The site on this louse protein, thioredoxin domain-containing protein 17, posed a mixed chemical problem. A small hydrophobic patch, part loop and part helix, lay among acidic side chains, so a binder had to cover nonpolar surface while accommodating the charges around it.

Target sequence: MVTEVHVDGYDALNELLHSLNPETKLVLYFAGQVNDKGENWCPDCQAAEPIVKEVLEECSKKNFTFIHVSVGSREEWKDPNCKFRTDERFKLTSVPTLIKFHSVERLNDIECQDKENIRMLFEDL

Starting minibinder: NFERLLEAMASAGDRLNAEEMYRLFRRIMREAKRSGEASPAEIRELRRLFLEMLREVEEREAQ

Predicted structure:
Amino acid sequence: MVTEVHVDGYDALNELLHSLNPETKLVLYFAGQVNDKGENWCPDCQAAEPIVKEVLEECSKKNFTFIHVSVGSREEWKDPNCKFRTDERFKLTSVPTLIKFHSVERLNDIECQDKENIRMLFEDL
Amino acid sequence: NFERLLEAMASAGDRLNAEEMYRLFRRIMREAKRSGEASPAEIRELRRLFLEMLREVEEREAQ
Repeated sequence: MVTEVHVDGYDALNELLHSLNPETKLVLYFAGQVNDKGENWCPDCQAAEPIVKEVLEECSKKNFTFIHVSVGSREEWKDPNCKFRTDERFKLTSVPTLIKFHSVERLNDIECQDKENIRMLFEDL
Repeated sequence: NFERLLEAMASAGDRLNAEEMYRLFRRIMREAKRSGEASPAEIRELRRLFLEMLREVEEREAQ
């Protein structure tokens, strides 16, 4: 069973990561903030969301934690001092981004829109 | 062809760090999909080899 968690912003993510067992298998999904209508200001995030969700539904026999991280508003994301961009663990240059935590494996915005890329990322979890 | 992709990835493992290995793997995956040279099963085998090699590189780097 995949444990799905949603955190809003850098500080919430950092607190959650600090509290987790270091042996926990983690995937981080970074995406723009969603408005009241369910729309993401980031078109690539809007396109990737249903694809990521579909692959997660295929993972009923797997046992990892999937953390959906909102990077905030478009304005917060565009700030060059955005901590998601400067933190060495993330070094984000685009959204959406999928990161397998404690691994070099990650998918950029275009790669997150290919179902097979996501399946491969989750295969060994 | 698939054998060439396997050989390219295997021969690189002794010379590359983990990040370089992953970038190479991503390049090989894009080429395999574009060319149609590898079936879905063969692509999964390439990934299995990559993960094995990545683990070995990470162990080497930790020593």

Nothing was measured in a lab: the structures were predicted, and each effect was judged from the model's assessment of the interface. Residues numbered up to 63 belong to the binder, and all higher numbers to the target. Each trial began from the best design so far, the template.

## Trial 1: M29W and F50R

Met29, on binder helix 2, rested against the target's Met120, while Phe50, on helix 3, had no steady partner. With M29W and F50R, predicted affinity was lower. The model could not place this variant confidently, so no new contacts could explain why.

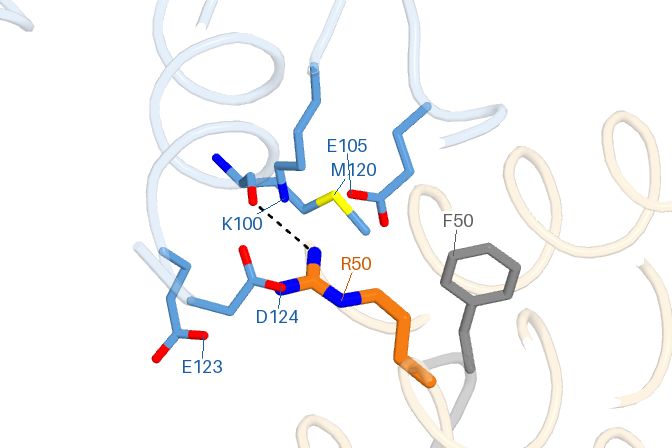
F50R near Lys100, Glu105, Met120, Glu123 and Asp124, with the old side chain gray, the new one orange and target residues blue. These views use one predicted model apiece and draw its polar contacts as dashes; the text follows the consensus of the predictions, so the two can differ.

## Trial 2: Y22W, I43R, E52P and R55Y

Tyr22, on helix 2, lay along the target's Val104 to Arg106 loop and hydrogen-bonded to the Arg106 backbone. On helix 3, Ile43 touched Met120, while Glu52 and Arg55 made no lasting contact. The variant was predicted to bind far more tightly and became the template.

Trp22 kept the loop contacts, Arg43 formed a salt bridge with Glu116, and Tyr55 hydrogen-bonded to Asp124; Pro52 had no partner. Elsewhere, Glu19 paired with Lys91. A broader ring and an added charge pair plausibly helped, though no single mutation could be credited.

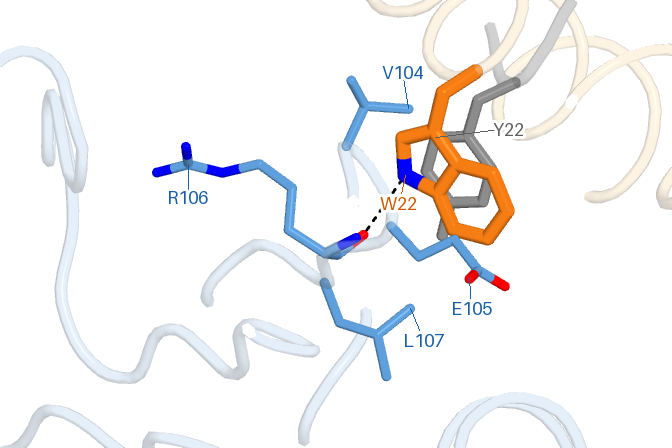
Y22W beside the target's Val104, Glu105, Arg106 and Leu107.

## Trial 3: A18L, L54P, Y55V and E58P

Ala18 and Leu54 both touched Val104, with Leu54 also reaching Glu105. Tyr55 hydrogen-bonded to Asp124, and Glu58 to Ser103 and the Val104 backbone. Predicted binding was greatly reduced. The binder shifted, those hydrogen bonds disappeared, and Pro54 met His102 and Ser103. Two more prolines, which lack a backbone hydrogen-bond donor, probably distorted helix 3.

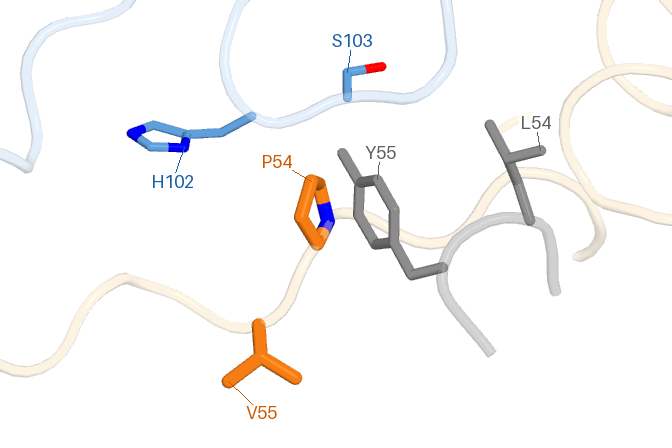
L54P and Y55V near the target's His102 and Ser103, with the old binder overlaid on the new pose.

## Trial 4: R43Y and Y55W

These mutations replaced the side chains holding Glu116 and Asp124, respectively. The modelled interaction got much weaker. In a shifted pose, Trp55 lay against Asp124 and hydrogen-bonded to Glu105, but Tyr43 found no partner. Losing the salt bridge was one likely cost.

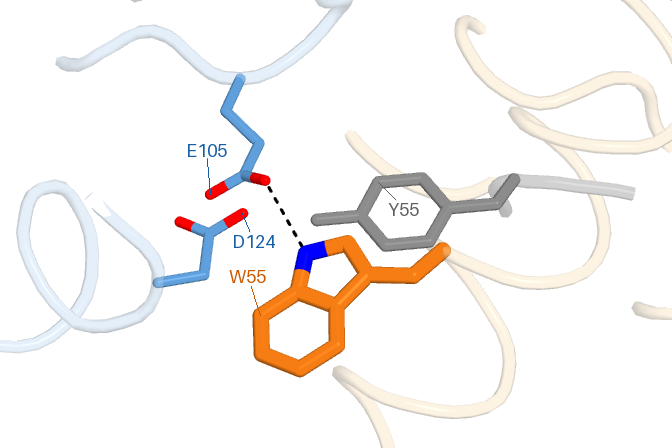
Y55W with the target's Glu105 and Asp124.

## Trial 5: K33R and R43Y

Lys33, on helix 2, paired with Asp114 and shared Glu116 with Arg43. The predicted effect of replacing both was strongly negative. No reliable pose emerged. Suspicion fell on R43Y, common to this trial and the previous one, although it was never tested alone.

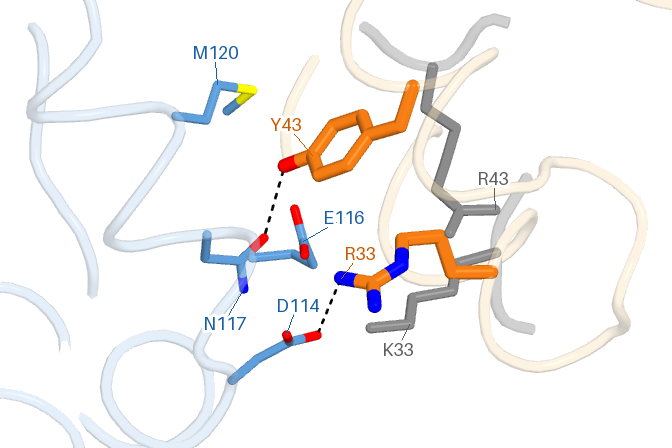
K33R and R43Y near the target's Asp114, Glu116, Asn117 and Met120.

## Trial 6: W22Y and R26K

Trp22 covered the target loop. One turn along, Arg26 touched Leu107, paired with Glu111 and hydrogen-bonded to Asn117. Predicted affinity was much lower for this variant. Tyr22 still covered the loop, but the Arg106 backbone bond passed to Lys26, which kept Glu111 and lost Leu107 and Asn117. Preserving the charge apparently could not make up for poorer packing.

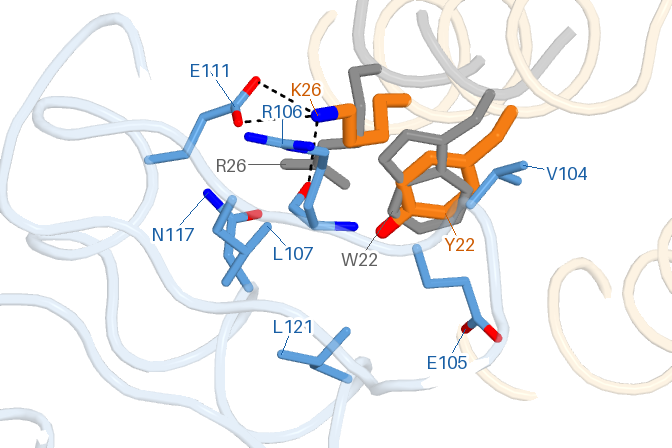
W22Y and R26K with the target's Val104 to Leu107, Glu111, Asn117 and Leu121.

## Trial 7: R26L and E58A

Here two polar side chains became nonpolar: Arg26, which held Glu111 and Asn117, and Glu58, which bonded to Ser103 and Val104. Predicted binding was essentially unchanged, and the template stayed. Leu26 retained Leu107, while Ala58 made no steady contact. Trp22 reached Met120 and Leu121, and Arg23 bonded to the Arg106 backbone, perhaps offsetting the losses.

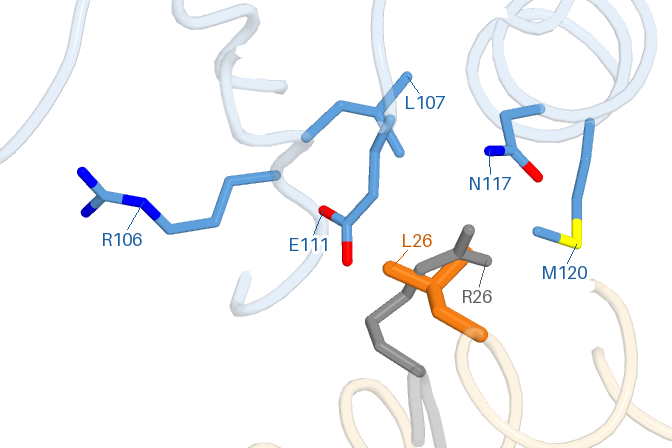
R26L among the target's Arg106, Leu107, Glu111, Asn117 and Met120.

## Trial 8: M29K, K33R, R43F and L54N

Met29 touched Met120, Lys33 and Arg43 engaged the acidic patch around Glu116, and Leu54 covered Val104 and Glu105. The mutant was predicted to bind far more weakly. Lys29 gained Glu123, but Arg33 held only Glu116, Phe43 had no partner, and Asn54 moved to His102 as the binder shifted. One new salt bridge seemingly could not repay these losses.

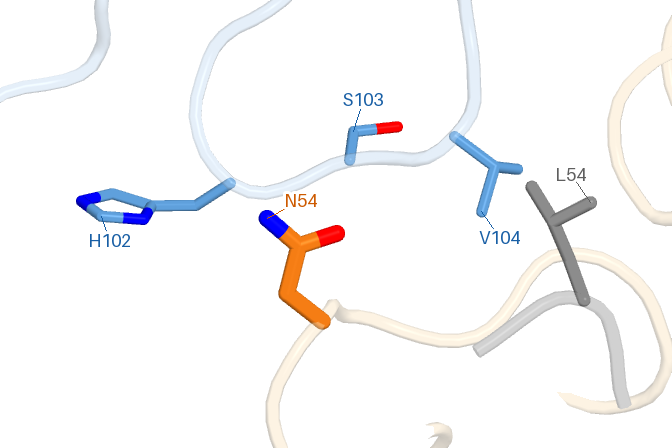
L54N near the target's His102, Ser103 and Val104, with the old binder overlaid on the new pose.

## Trial 9: A18K, E19D, K33H and L54F

Ala18 and Leu54 sat against Val104, Glu19 paired with Lys91, and Lys33 with Asp114 and Glu116. Together the mutations sharply reduced predicted binding. The model settled on no dependable pose, so crowding near Val104 and histidine's weaker charge remained guesses.

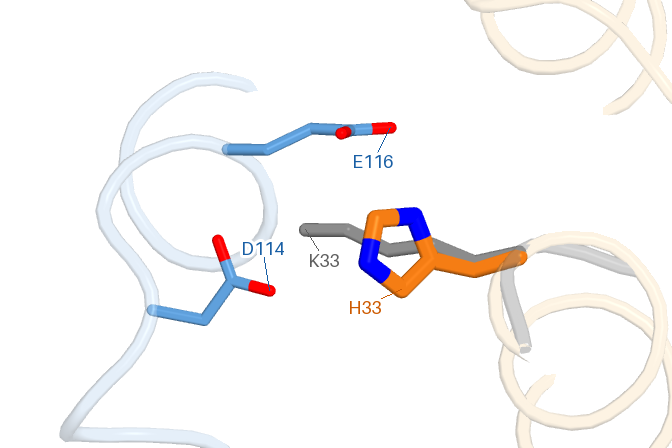
K33H by the target's Asp114 and Glu116, with the variant overlaid on the earlier pose.

## Trial 10: R26K, L54Y, Y55K and E58D

Arg26 contacted Leu107, Glu111 and Asn117, Leu54 and Glu58 held the Val104 loop, and Tyr55 bonded to Asp124. The modelled interaction became far weaker. The pose changed, with Lys26 keeping Glu111 but again leaving Leu107. Tyr54 bonded to Glu105, yet Lys55 only grazed Asp124 and Asp58 lost the loop, suggesting a loosened end of helix 3.

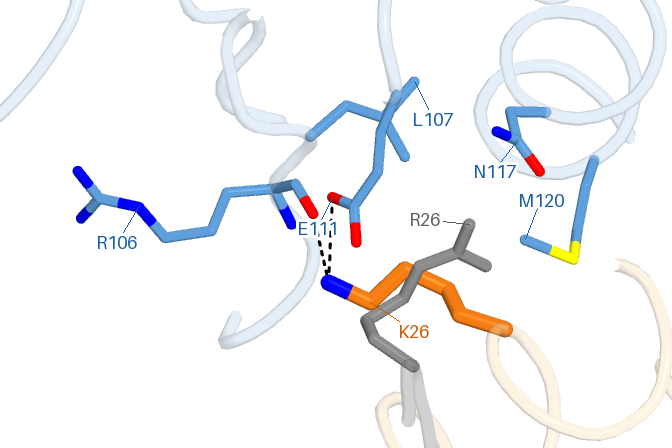
R26K among the target's Arg106, Leu107, Glu111, Asn117 and Met120.

## Trial 11: E19Q, M29Y, R44K and L54Q

Glu19 paired with Lys91 and Arg44 with Glu123. Met29 and Arg44 both touched Met120, and Leu54 lay on the loop. Predicted affinity came out far lower. Gln19 and Tyr29 hydrogen-bonded to the Val104 backbone and Glu123, respectively, but Lys44 disengaged and Gln54 slid toward Ser103 in an altered pose. New polar contacts were apparently a poor trade for the original fit.

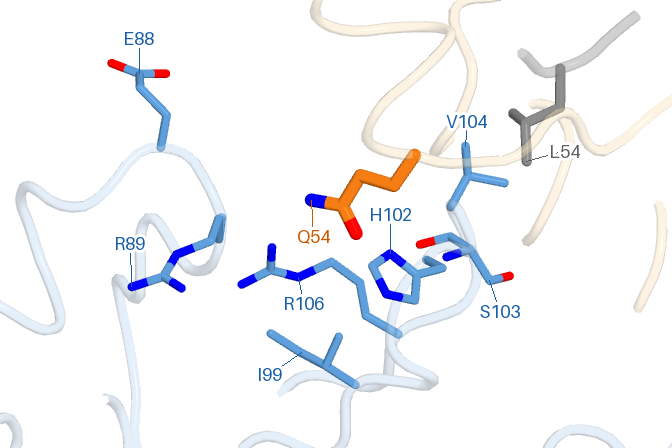
L54Q near target residues including His102, Ser103 and Val104, with the old binder overlaid on the new pose.

## Trial 12: R26K, R43I, R44H and E58F

Arg26, Arg43 and Arg44 paired with Glu111, Glu116 and Glu123, respectively, and Glu58 bonded to the loop. The mutations had a large negative predicted effect. Lys26 kept Glu111 and Phe58 covered Ser103 and Val104, but His44 only brushed Glu123, and neither Ile43 nor Lys33 paired with Glu116. Lost charge complementarity was the likeliest cause.

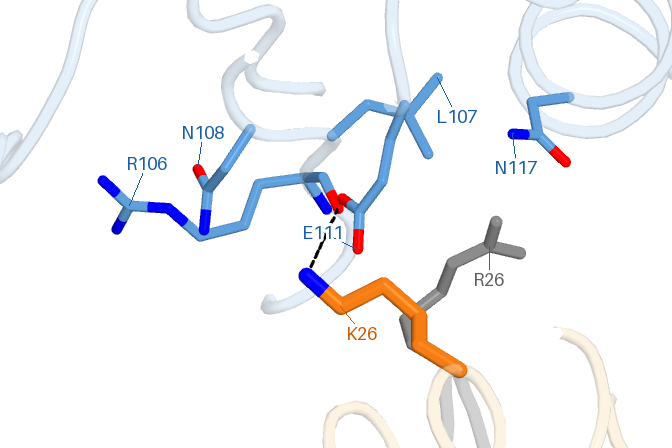
R26K with the target's Arg106, Leu107, Asn108, Glu111 and Asn117.

## Trial 13: E19P, R26I, K33G and R43L

All four original residues formed salt bridges, between them reaching Lys91, Glu111, Asp114 and Glu116. Predicted binding was much reduced. Pro19 touched Val104 and Ile26 touched Leu107 and Glu111, while Gly33 and Leu43 lost the target. Since trial 7 had tolerated losing the Lys91 and Arg26 pairings, the acidic patch probably mattered more, although proline and glycine may also have destabilized helix 2.

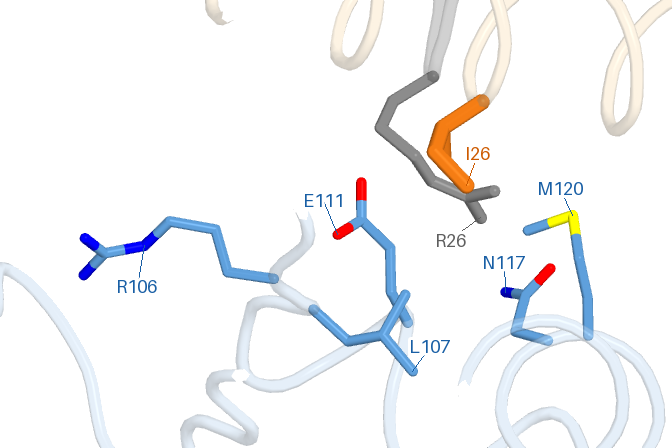
R26I among the target's Arg106, Leu107, Glu111, Asn117 and Met120.

## Trial 14: M21L and R26L

Met21, on helix 2, had no steady target contact, whereas Arg26 held Leu107, Glu111 and Asn117. Predicted affinity was higher with the two leucines, and this design became the template.

The binder resettled with Leu26 against Leu107 and Met120, Trp22 reaching Met120 and Leu121, and Arg23 bonded to the Arg106 backbone. Fuller hydrophobic coverage probably helped, but R26L had given no net gain alongside E58A. Either Leu21, itself off the interface, contributed indirectly, or E58A had masked a benefit.

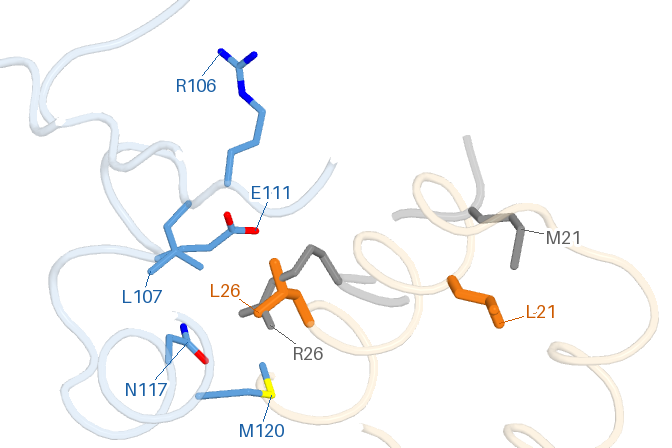
R26L and M21L with the target's Arg106, Leu107, Glu111, Asn117 and Met120.

## Trial 15: E19A and E58M

In the new template, Glu19 touched Val104 and Glu58 sat against the like-charged Glu105. The predicted effect was about neutral, so neither mutation was kept. Ala19 still touched Val104, and Met58 lay on Ser103 and Val104. Neither acid seemed important in this pose.

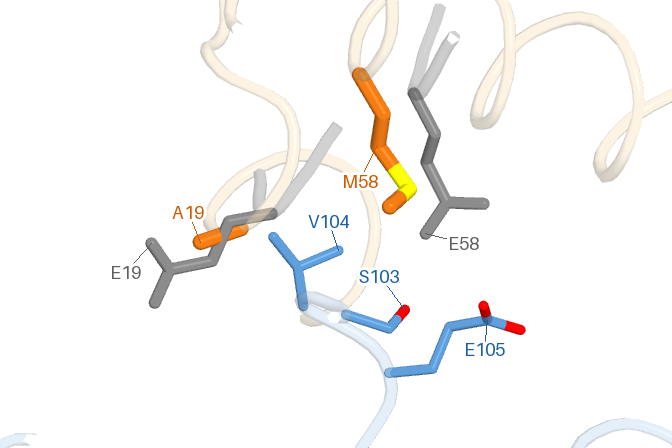
E58M and E19A beside the target's Ser103, Val104 and Glu105.

## Trial 16: F2Y and N17L

Neither Phe2, in helix 1, nor Asn17, in the following loop, steadily touched the target. The variant was predicted to bind much more weakly. The replacements also stayed off the interface, yet Lys33 and Arg47 lost their salt bridges to Glu116. An indirect effect through the binder's fold was possible, but unproven.

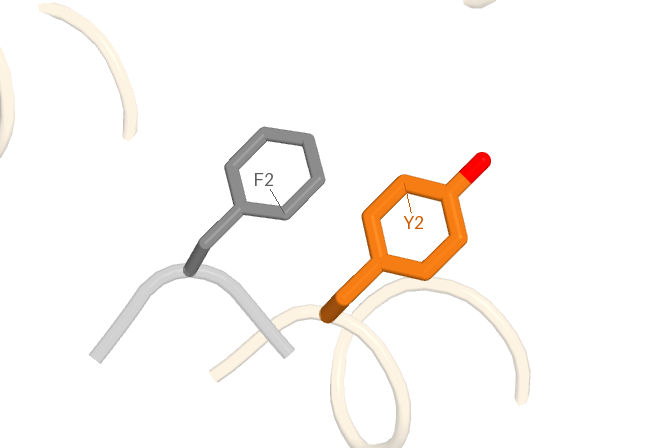
F2Y, with the old binder overlaid on the new pose and no target residue close enough to draw.

## Trial 17: L46I and V57A

Leu46 and Val57 sat in helix 3 without lasting target contacts. The modelled interaction got weaker. Neither replacement reached the target, but Arg47 traded Glu116 for Glu123, and Leu51 left Met120 and Glu123. Altered internal packing may have repositioned the helix.

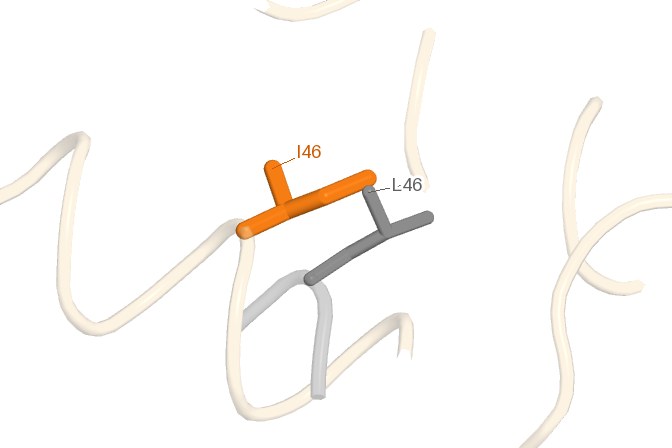
L46I, with no target residue close enough to draw.

## What the target wanted

The best design came from trial 14 and carried M21L, Y22W, R26L, I43R, E52P and R55Y. Its interface was confidently modelled, and its predicted affinity was far higher than that of the starting binder.

Final sequence: NFERLLEAMASAGDRLNAEELWRLFLRIMREAKRSGEASPAERRELRRLFLPMLYEVEEREAQ

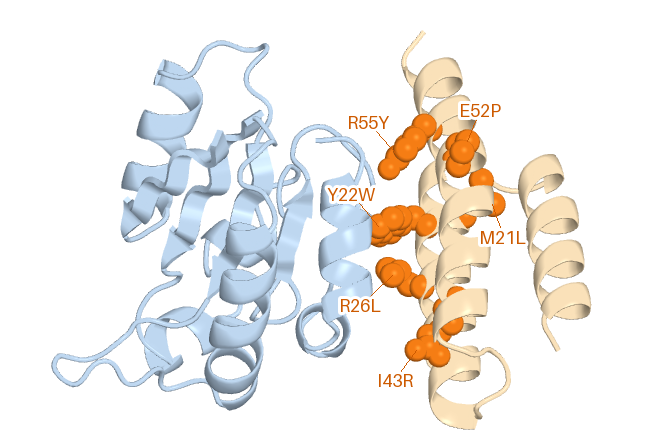
The final complex, with the target pale blue, the binder pale orange and side chains that differ from the start as orange spheres.

The predictions favored a hydrophobic center, with aromatic Trp22 and Phe25 and aliphatic Leu26 and Leu51 covering the target's Leu107, Met120 and Leu121. Trp22 and Arg23 also hydrogen-bonded to the Arg106 backbone. Around this center they favored long, positive side chains: Arg23 for Glu111, Lys33 for Asp114 and Glu116, and Arg43 and Arg47 for Glu116. Leu54 against Glu105 and Tyr55 against Asp124 completed the interface, while positions 19 and 58 tolerated some change.

Every variant that replaced Met29, Lys33, Arg43, Leu54 or Tyr55, or put lysine at 26, had lower predicted affinity, though always alongside other mutations. The predictions therefore argued against removing positive charge near Glu116, adding further prolines to the contacting helices, or assuming that residues off the interface were free to change.